The surface covered by the binder lay on a polynucleotide kinase (PNKP) phosphatase domain-containing protein, where several strands met neighboring helices and loops. The binder was a helical miniprotein of 70 residues. All structures, and all effects of mutations on binding, were computed rather than measured.

Target sequence: MTDTKTQLKTAIFDMDGTLVDVTSVRHLIFQKPRDYEGFYVGGAQCPPNKGVLAQAIDMHERGYEIIIVTGRDRKYEGLTRGWLARHFPHYTALFMREDGDRRPAHIVKEEILGALLMFGRDVVFAADDDPKIIEMWTRNGIDTMHVPGWKDR

Starting binder sequence: MSEETKKKNLRKRYLEALEEMENVIGDLPKEEIEKMKEWIKNLDKEKIAEFLVKYYPKYVEKLKEKKKKQ

Computed backbone of the complex, before any changes:
């Protein structure tokens, strides 16, 4: 057991439906055929969710690491980092879905949590909108902001 | 605790994590190990986190294989 209490306090924020208000483009991934390129490209024009953004800013100002974990495919990394540069540039790391990784989002995010905890981070907060992911955060003892609305639309 | 002592402790924790991953995984590319050592030296938090997340699934997989062979 390490006696050091120099762990990095960390908050994890989801993007689409959490930091990013994707209302204007959400229909593109529920139509047939699904238009993921339109969703992610159009997402670059979507506004932040002001309440979630305020939370992220407050935690950053209090000295927390802010880690962004998104289901967006890595091929949209440039657009994603562009959005973050405009609206919330104060993140420590951005994790995106790797090409070919089709596992459910709550499995991928729990794996990321495991890695962070194993290697010295004190993950104390998460913001998300998907009930399965929120259940995962809560089961792991993480204080969680549940952002409503994504599933209802 | 001084800021320099905090940094030394953090580097030590990351180096221990890297050694553990190397030992369990067994075939980490040497180029990747050397990149990670440099990132730890510089406390490049984003690169360290990216490395750890990248190799954690294989680390868990190899741990499961060792338990299965016991």
């Amino acid at each position: 057991m390490t006696d050091t209490k120099t762990q990095l306090k960390t908050a994890i924020f989801d993007m689409d439906g959490t930091l990013v208000d994707v209302t204007s483009v959400r229909h593109l991934i529920f139509q047939k055929p699904r238009d993921y390129e339109g969703f992610y490209v159009g997402g670059a024009q979507c506004p932040p969710n002001k309440g979630v953004l305020a939370q992220a800013i407050d935690m950053h100002e209090r000295g927390y690491e802010i880690i962004i974990v998104t289901g967006r495919d890595r091929k949209y990394e440039g657009l994603t980092r562009g959005w973050l540069a405009r609206h919330f540039p104060h993140y420590t790391a951005l994790f995106m879905r790797e090409d070919g990784d089709r596992r459910p989002a709550h499995i991928v995010k729990e794996e990321i949590l495991g890695a962070l905890l194993m290697f010295g981070r004190d993950v104390v907060f998460a913001a998300d909108d998907d009930p399965k992911i929120i259940e995962m955060w809560t089961r792991n003892g993480i204080d969680t902001m549940h952002v409503p609305g994504w599933k209802d639309r | 605790m001084s800021e320099e002592t905090k940094k030394k402790n953090l580097r030590k924790r990351y180096l221990e994590a890297l050694e553990e991953m190397e030992n369990v995984i067994g075939d980490l590319p040497k180029e990747e190990i050397e990149k990670m050592k440099e990132w730890i030296k510089n406390l490049d938090k984003e690169k360290i986190a990216e490395f750890l997340v990248k190799y954690y699934p294989k680390y868990v997989e190899k741990l499961k294989e060792k338990k299965k062979k016991q």

The starting design, which could not be placed reliably on the target, served as the first running best.

In round 1, Ala49Leu was predicted to make the binder adhere far more strongly to the target. A defined complex emerged, with Leu49 on the binder's third helix resting against target Arg121. Leucine probably reached the aliphatic part of that strand residue, providing a nonpolar anchor that alanine was too short to supply. The mutation was carried forward.

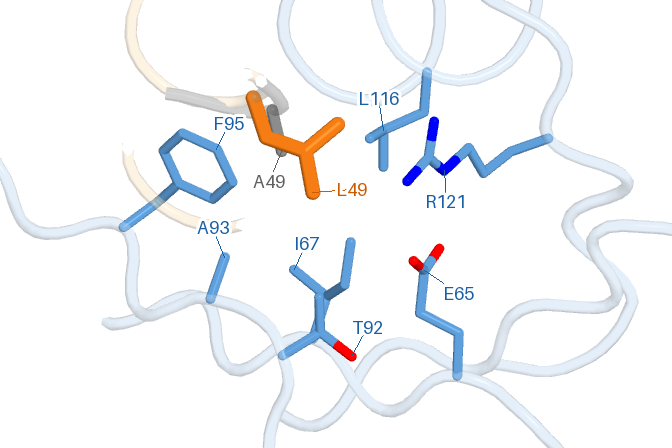
Ala49Leu near target Ile67, Ala93, Phe95 and Arg121, with the old side chain in gray, the new one in orange and target residues in blue. Only one of the repeated predictions is pictured each time, with dashes for its possible hydrogen bonds; a bond that most other predictions lack is treated as absent in the text.

In round 2, the Glu46Ala and Leu52Tyr changes, both in helix 3, hurt predicted binding severely. Glu46 had formed a salt bridge with target Arg81, touched Ala93 and hydrogen-bonded to the Leu94 backbone, while Leu52 had lain against target Phe119. The variant had no dependable placement and was discarded. Losing the carboxylate was a plausible cause, although crowding by the tyrosine could not be excluded.

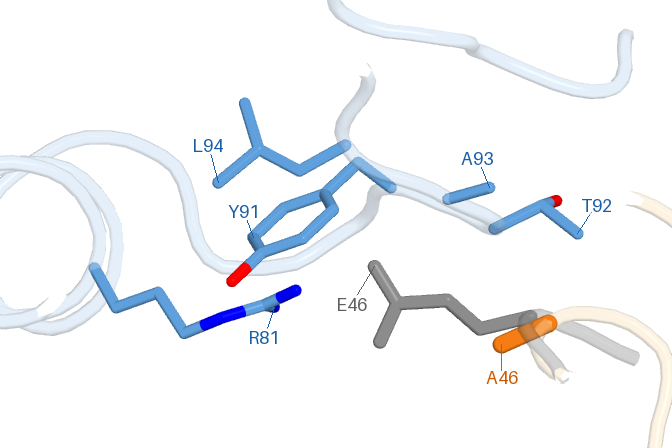
Glu46Ala with target Arg81, Ala93 and Leu94.

For Leu49Phe in round 3, the finding was that modelled binding deteriorated. The ring retained leucine's contact with target Arg121 and added Ile67, Thr92 and Phe95, and binder Val53 reached target Ile112. Binder Lys45 gained a salt bridge with target Glu65 but also approached the like-charged Arg121. That repulsion, or strain from the rigid ring, may have outweighed the added contacts. Leu49 was retained.

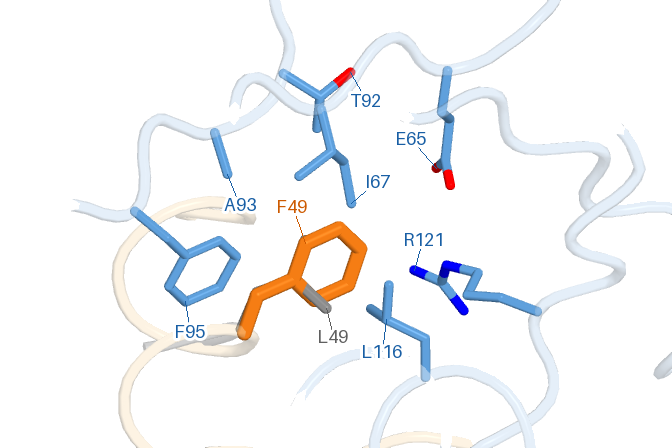
Leu49Phe among target Ile67, Thr92, Phe95 and Arg121.

Under Glu20Lys and Glu50Gln in round 4, the predicted interface became stronger. Position 20, in helix 1, made no lasting target contact with either side chain. In helix 3, Glu50 had only grazed target Arg81, Leu94 and Phe95, whereas Gln50 hydrogen-bonded to the Leu94 backbone and lay against Phe95. An amide can donate a hydrogen bond that a carboxylate cannot, which may have suited this strand, but neither mutation was tested alone. Both entered the running best.

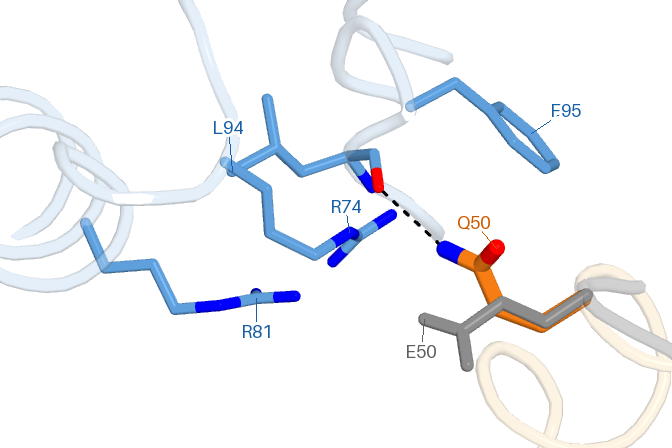
Glu50Gln beside target Arg81, Leu94 and Phe95.

The round 5 variant, Arg13Thr, was judged about neutral for predicted binding. Arg13 in helix 1 had merely brushed target Thr6, and threonine made no persistent contact, so little appeared to be at stake in this design. Arg13 was kept.

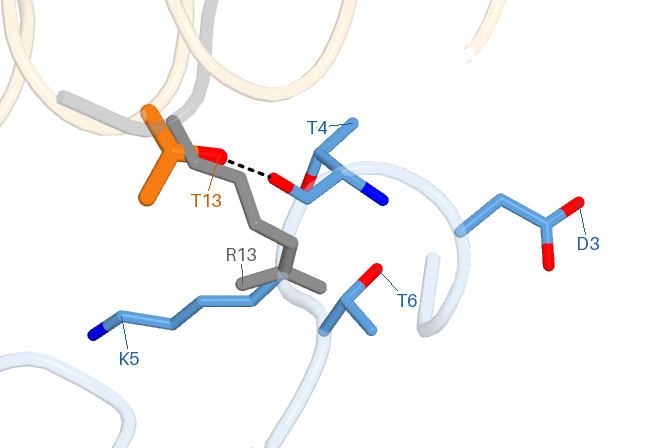
Arg13Thr near target Asp3, Thr4, Lys5 and Thr6.

Owing to Leu49Arg in round 6, the modelled interaction was badly undermined. Leucine had rested against target Arg121, but with arginine the binder no longer settled into a credible position. A positive charge was probably unwelcome beside another arginine and the nonpolar strand residues around it. The running best stood.

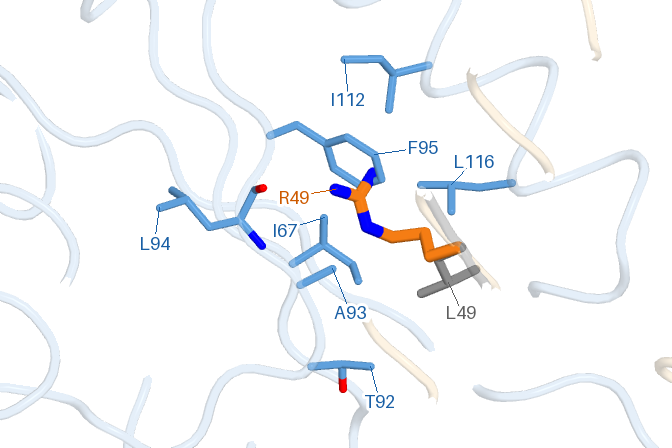
Leu49Arg, superimposed on the earlier design's pose, with target Ile67, Ala93, Phe95 and Leu116.

In round 7, Val53Met left the binder far less adherent in the prediction. Val53 in helix 3 had sat against target Phe95 and Ala115, and methionine kept both contacts while adding Ile112. The contacts did not explain the loss, though a long, flexible side chain may have fitted less neatly than compact valine. The mutation was dropped.

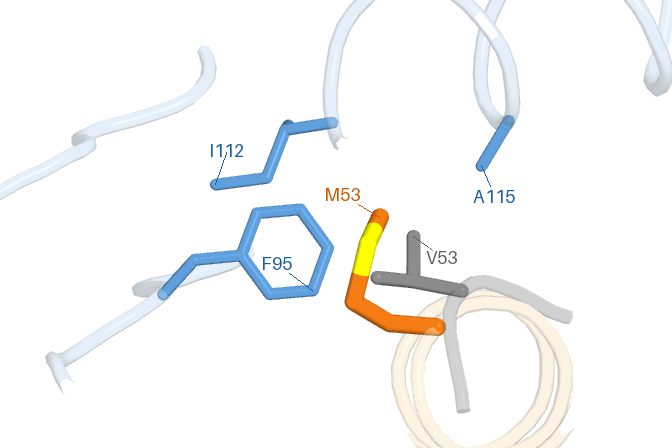
Val53Met with target Phe95, Ile112 and Ala115.

In round 8, the Arg13Ala and Val53Tyr changes hurt computed binding. Ala13 gave up a marginal contact with target Thr6. Tyr53 stayed against target Phe95 but exchanged Ala115 for Ile112 and Glu111, hydrogen-bonding to the latter. Because Arg13 had been replaceable in round 5, the bulky tyrosine was the likelier cause, although the pair did not isolate it. Neither mutation was kept.

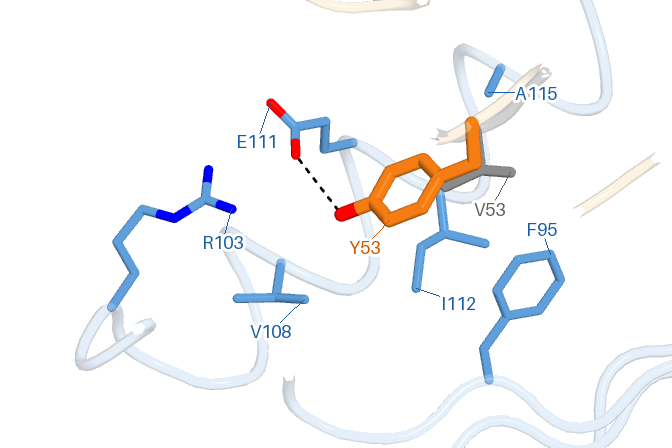
Val53Tyr among target Phe95, Glu111, Ile112 and Ala115.

The result for Glu46Ile and Tyr56Phe in round 9 was a steep deterioration in predicted binding. No reliable complex was obtained. Isoleucine could not reproduce the polar bonds from Glu46 to target Arg81 and Leu94. Tyr56 in helix 3 had stretched along a target helix, over Glu111, Gly114, Ala115, Met118 and Phe119, and phenylalanine removed only its hydroxyl. The change at 46 was chemically more drastic, but either could have contributed, and both were rejected.

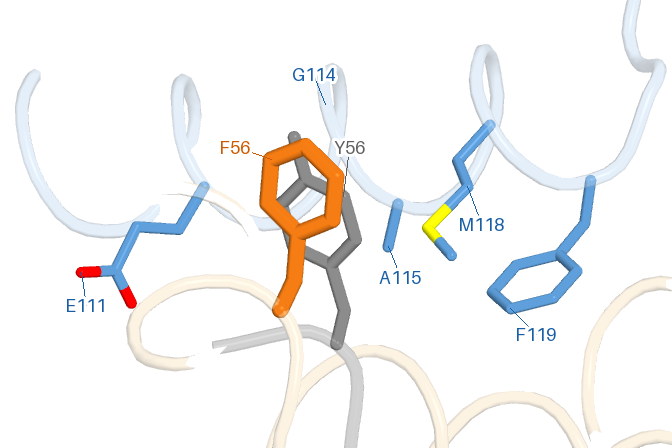
Tyr56Phe along target Glu111, Gly114, Ala115, Met118 and Phe119.

Under Glu46Tyr alone in round 10, the modelled interface became far weaker. Tyrosine leaned on target Arg81 and hydrogen-bonded to it, but lacked glutamate's salt bridge, its Ala93 contact and its bond to the Leu94 backbone. A new contact between binder Leu49 and target Ala93 did not compensate. This single mutation suggested that the site favored a carboxylate able to engage Arg81 and the strand backbone together. Glu46 remained.

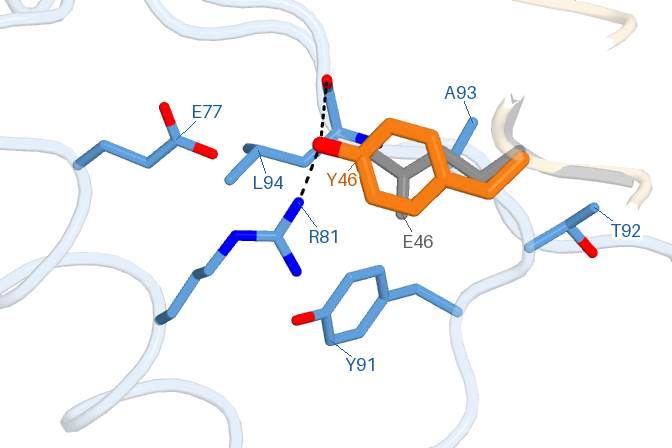
Glu46Tyr beside target Arg81, Ala93 and Leu94.

The round 11 variant, carrying Leu52Met and Tyr56Lys, was judged strongly destabilizing for the predicted complex. Met52 preserved leucine's contact with target Phe119. Lys56 still touched target Gly114, Ala115 and Met118 but lost Phe119 and, despite its opposite charge, Glu111. Binder Tyr14 also lost a hydrogen bond to target Arg121, and binder Pro57 left Glu111. Lysine probably covered the target helix less well than a flat ring, though Met52 may have shared responsibility. The pair was discarded.

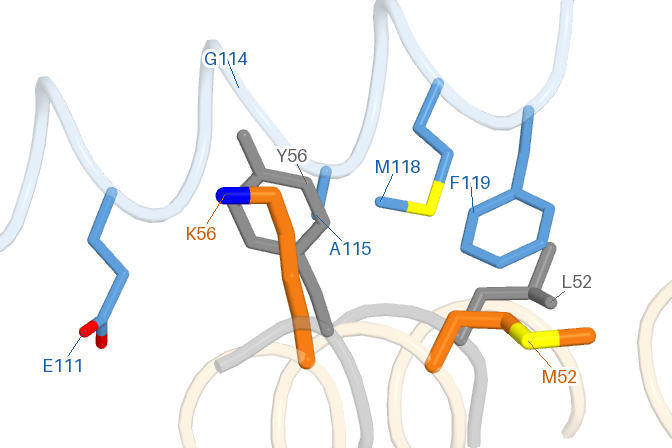
Tyr56Lys and Leu52Met with target Glu111, Ala115, Met118 and Phe119.

As a result of Pro57Tyr in round 12, the computed interaction was undermined. Both side chains at this helix 3 position touched target Glu111, but neighboring binder Tyr56 lost its own contact with that residue. Proline may have shaped the helix in a way that positioned Tyr56, or the new ring may have competed for space. Pro57 was retained.

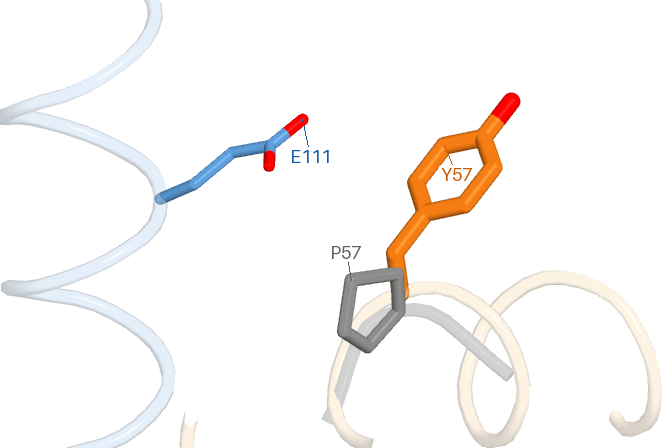
Pro57Tyr next to target Glu111.

In round 13, Ala17Glu was predicted to make the binder hold the target far more tightly. Glu17 in helix 1 kept alanine's contact with target Phe119 and added a salt bridge to Arg121. Binder Arg13 now hydrogen-bonded to the target Gly120 backbone, while binder Lys20 bonded to the Met118 backbone and lay against Phe119. The contacts from binder Tyr14 to target Arg121 and from Pro57 to Glu111 were lost. The new charge pair appeared to secure helix 1 as a second binding element beside helix 3. This variant became the running best.

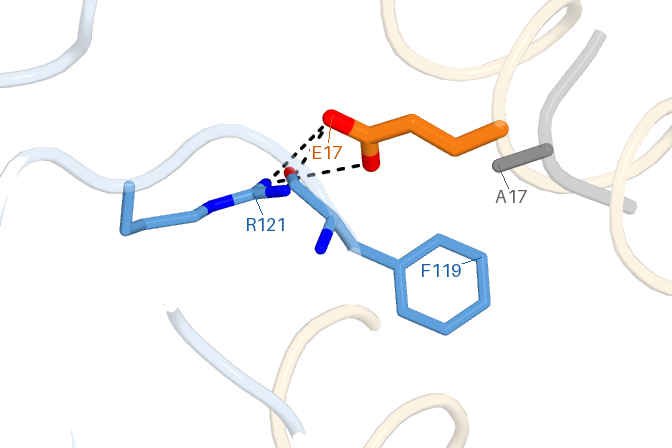
Ala17Glu with target Phe119 and Arg121.

In round 14, the Glu46Ala and Tyr56Trp changes greatly harmed modelled binding. Ala46 still touched target Ala93 but lost the bonds to Arg81 and Leu94. Trp56 kept tyrosine's contacts and added target Phe119 and a hydrogen bond to the Glu111 backbone. Meanwhile, binder Leu49 parted from target Ala93, and Val53 from Ala115. The outcome was consistent with a need for Glu46, but left the effect of tryptophan itself unresolved. Neither mutation was adopted.

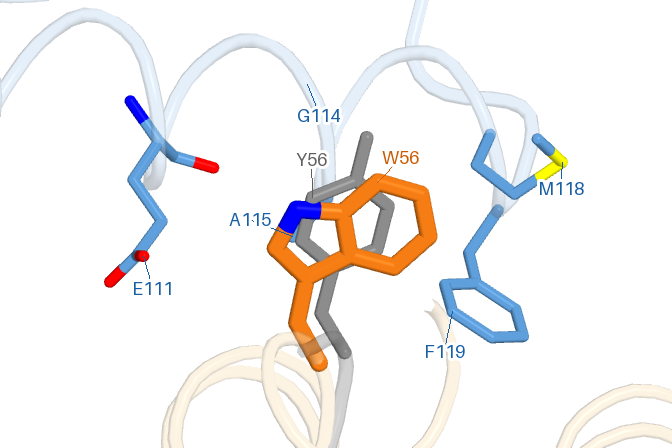
Tyr56Trp along target Glu111, Gly114, Ala115, Met118 and Phe119.

For Tyr14Leu and Val53Thr in round 15, the conclusion was that expected binding deteriorated sharply. Tyr14 in helix 1 had only skimmed target Glu65 and Arg121, and leucine made no stable contact. Thr53 matched valine's contacts with target Phe95, Ile112 and Ala115. However, the binder shifted: Glu17 lost its salt bridge, Arg13 left target Leu8 and Gly120, and Pro57 regained target Glu111. A hydroxyl among nonpolar residues may have been costly, or Tyr14 may have helped to orient helix 1. The running best was unchanged.

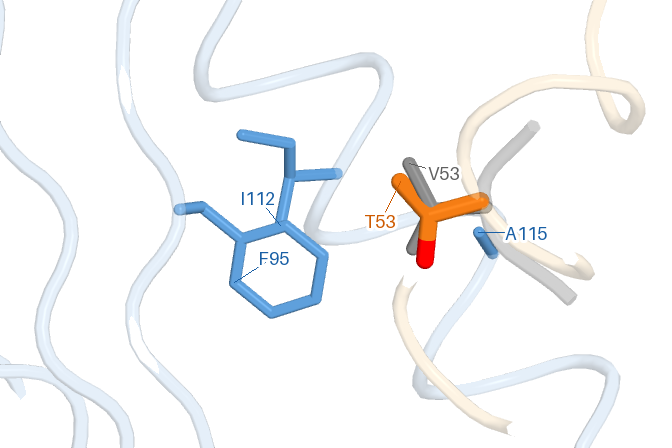
Val53Thr among target Phe95, Ile112 and Ala115.

Under Lys12Asp in round 16, the predicted interface became neither appreciably stronger nor weaker. Neither side chain at this helix 1 position consistently met the target, which probably explained why a charge reversal was tolerated. Lys12 was kept.

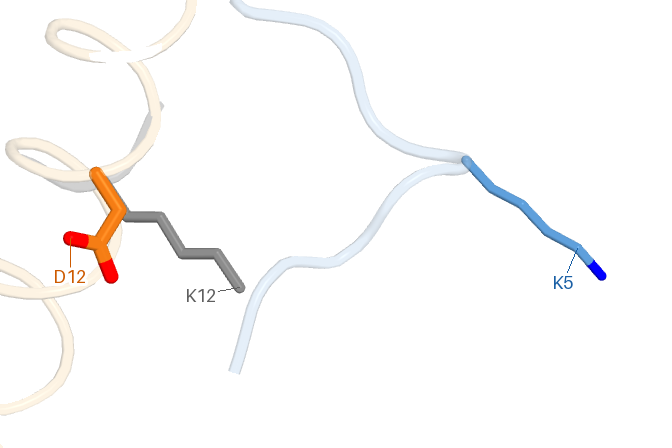
Lys12Asp shown with target Lys5.

The round 17 variant, Leu49Val, was judged roughly neutral for computed binding. Leucine by then touched target Ile67, Ala93 and Arg121, whereas valine touched Ala93 and Phe95. Taken with the alanine, phenylalanine and arginine results, this suggested that the site preferred a medium-sized aliphatic group without demanding one exact shape. Leu49 stayed in the running best.

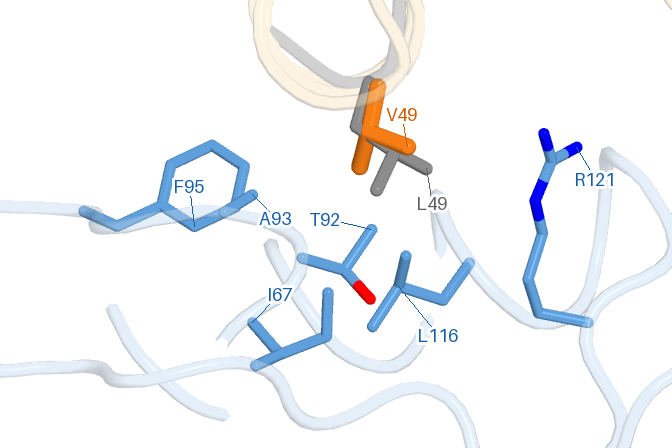
Leu49Val near target Ile67, Ala93, Phe95 and Arg121.

Because of Glu17Lys in round 18, the predicted interaction was heavily undermined. The salt bridge to target Arg121 disappeared, and Lys17 scarcely reached Phe119. Binder Arg13 lost target Leu8 and Gly120, and Lys20 lost its bond to the Met118 backbone, although Pro57 regained target Glu111. This mirrored round 13 and supported the inference that a negative charge at 17 held the other helix 1 contacts in place. The mutation was rejected.

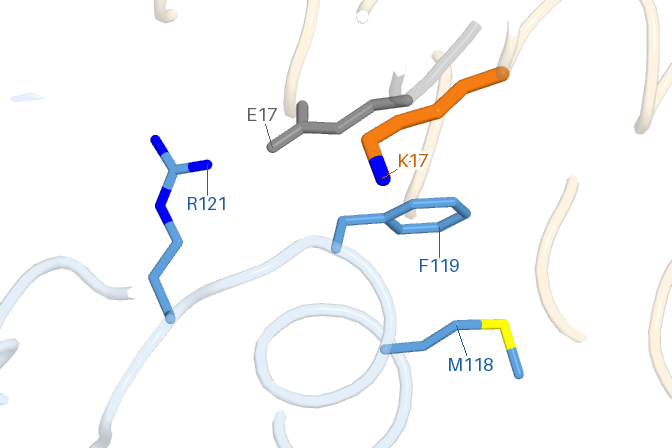
Glu17Lys with target Met118, Phe119 and Arg121.

The best design overall was that of round 13, which carried Ala17Glu, Glu20Lys, Ala49Leu and Glu50Gln. It was predicted to bind far better than the starting design, and its interface was modelled with confidence.

Final binder sequence: MSEETKKKNLRKRYLEELEKMENVIGDLPKEEIEKMKEWIKNLDKEKILQFLVKYYPKYVEKLKEKKKKQ

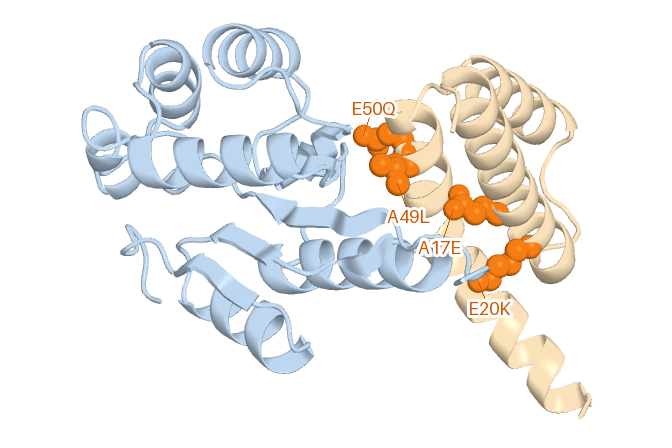
The whole final complex, with the target in pale blue, the binder in pale orange and the side chains that differ from the start as orange spheres.

Overall, the predictions favored a nonpolar center on helix 3 flanked by acidic residues paired with target arginines. Binder Glu46 engaged target Arg81 and the Leu94 backbone, and binder Glu17 paired with target Arg121. In the center, the models preferred leucine or valine at 49, over the target strands, and compact valine at 53, against target Phe95, Ile112 and Ala115. Binder Met21, Leu52, Tyr56 and Tyr59 covered the target helix around Met118 and Phe119, suggesting a role for nonpolar or aromatic side chains there, although none was tested alone. Around the edge, binder Arg13, Lys20 and Gln50 hydrogen-bonded to the target backbone, and Lys45 paired with target Glu65. The predictions disfavored removing the acid at 46, placing a positive charge at 17 or 49, using alanine or phenylalanine at 49, enlarging the side chain at 53, and replacing Pro57 with tyrosine.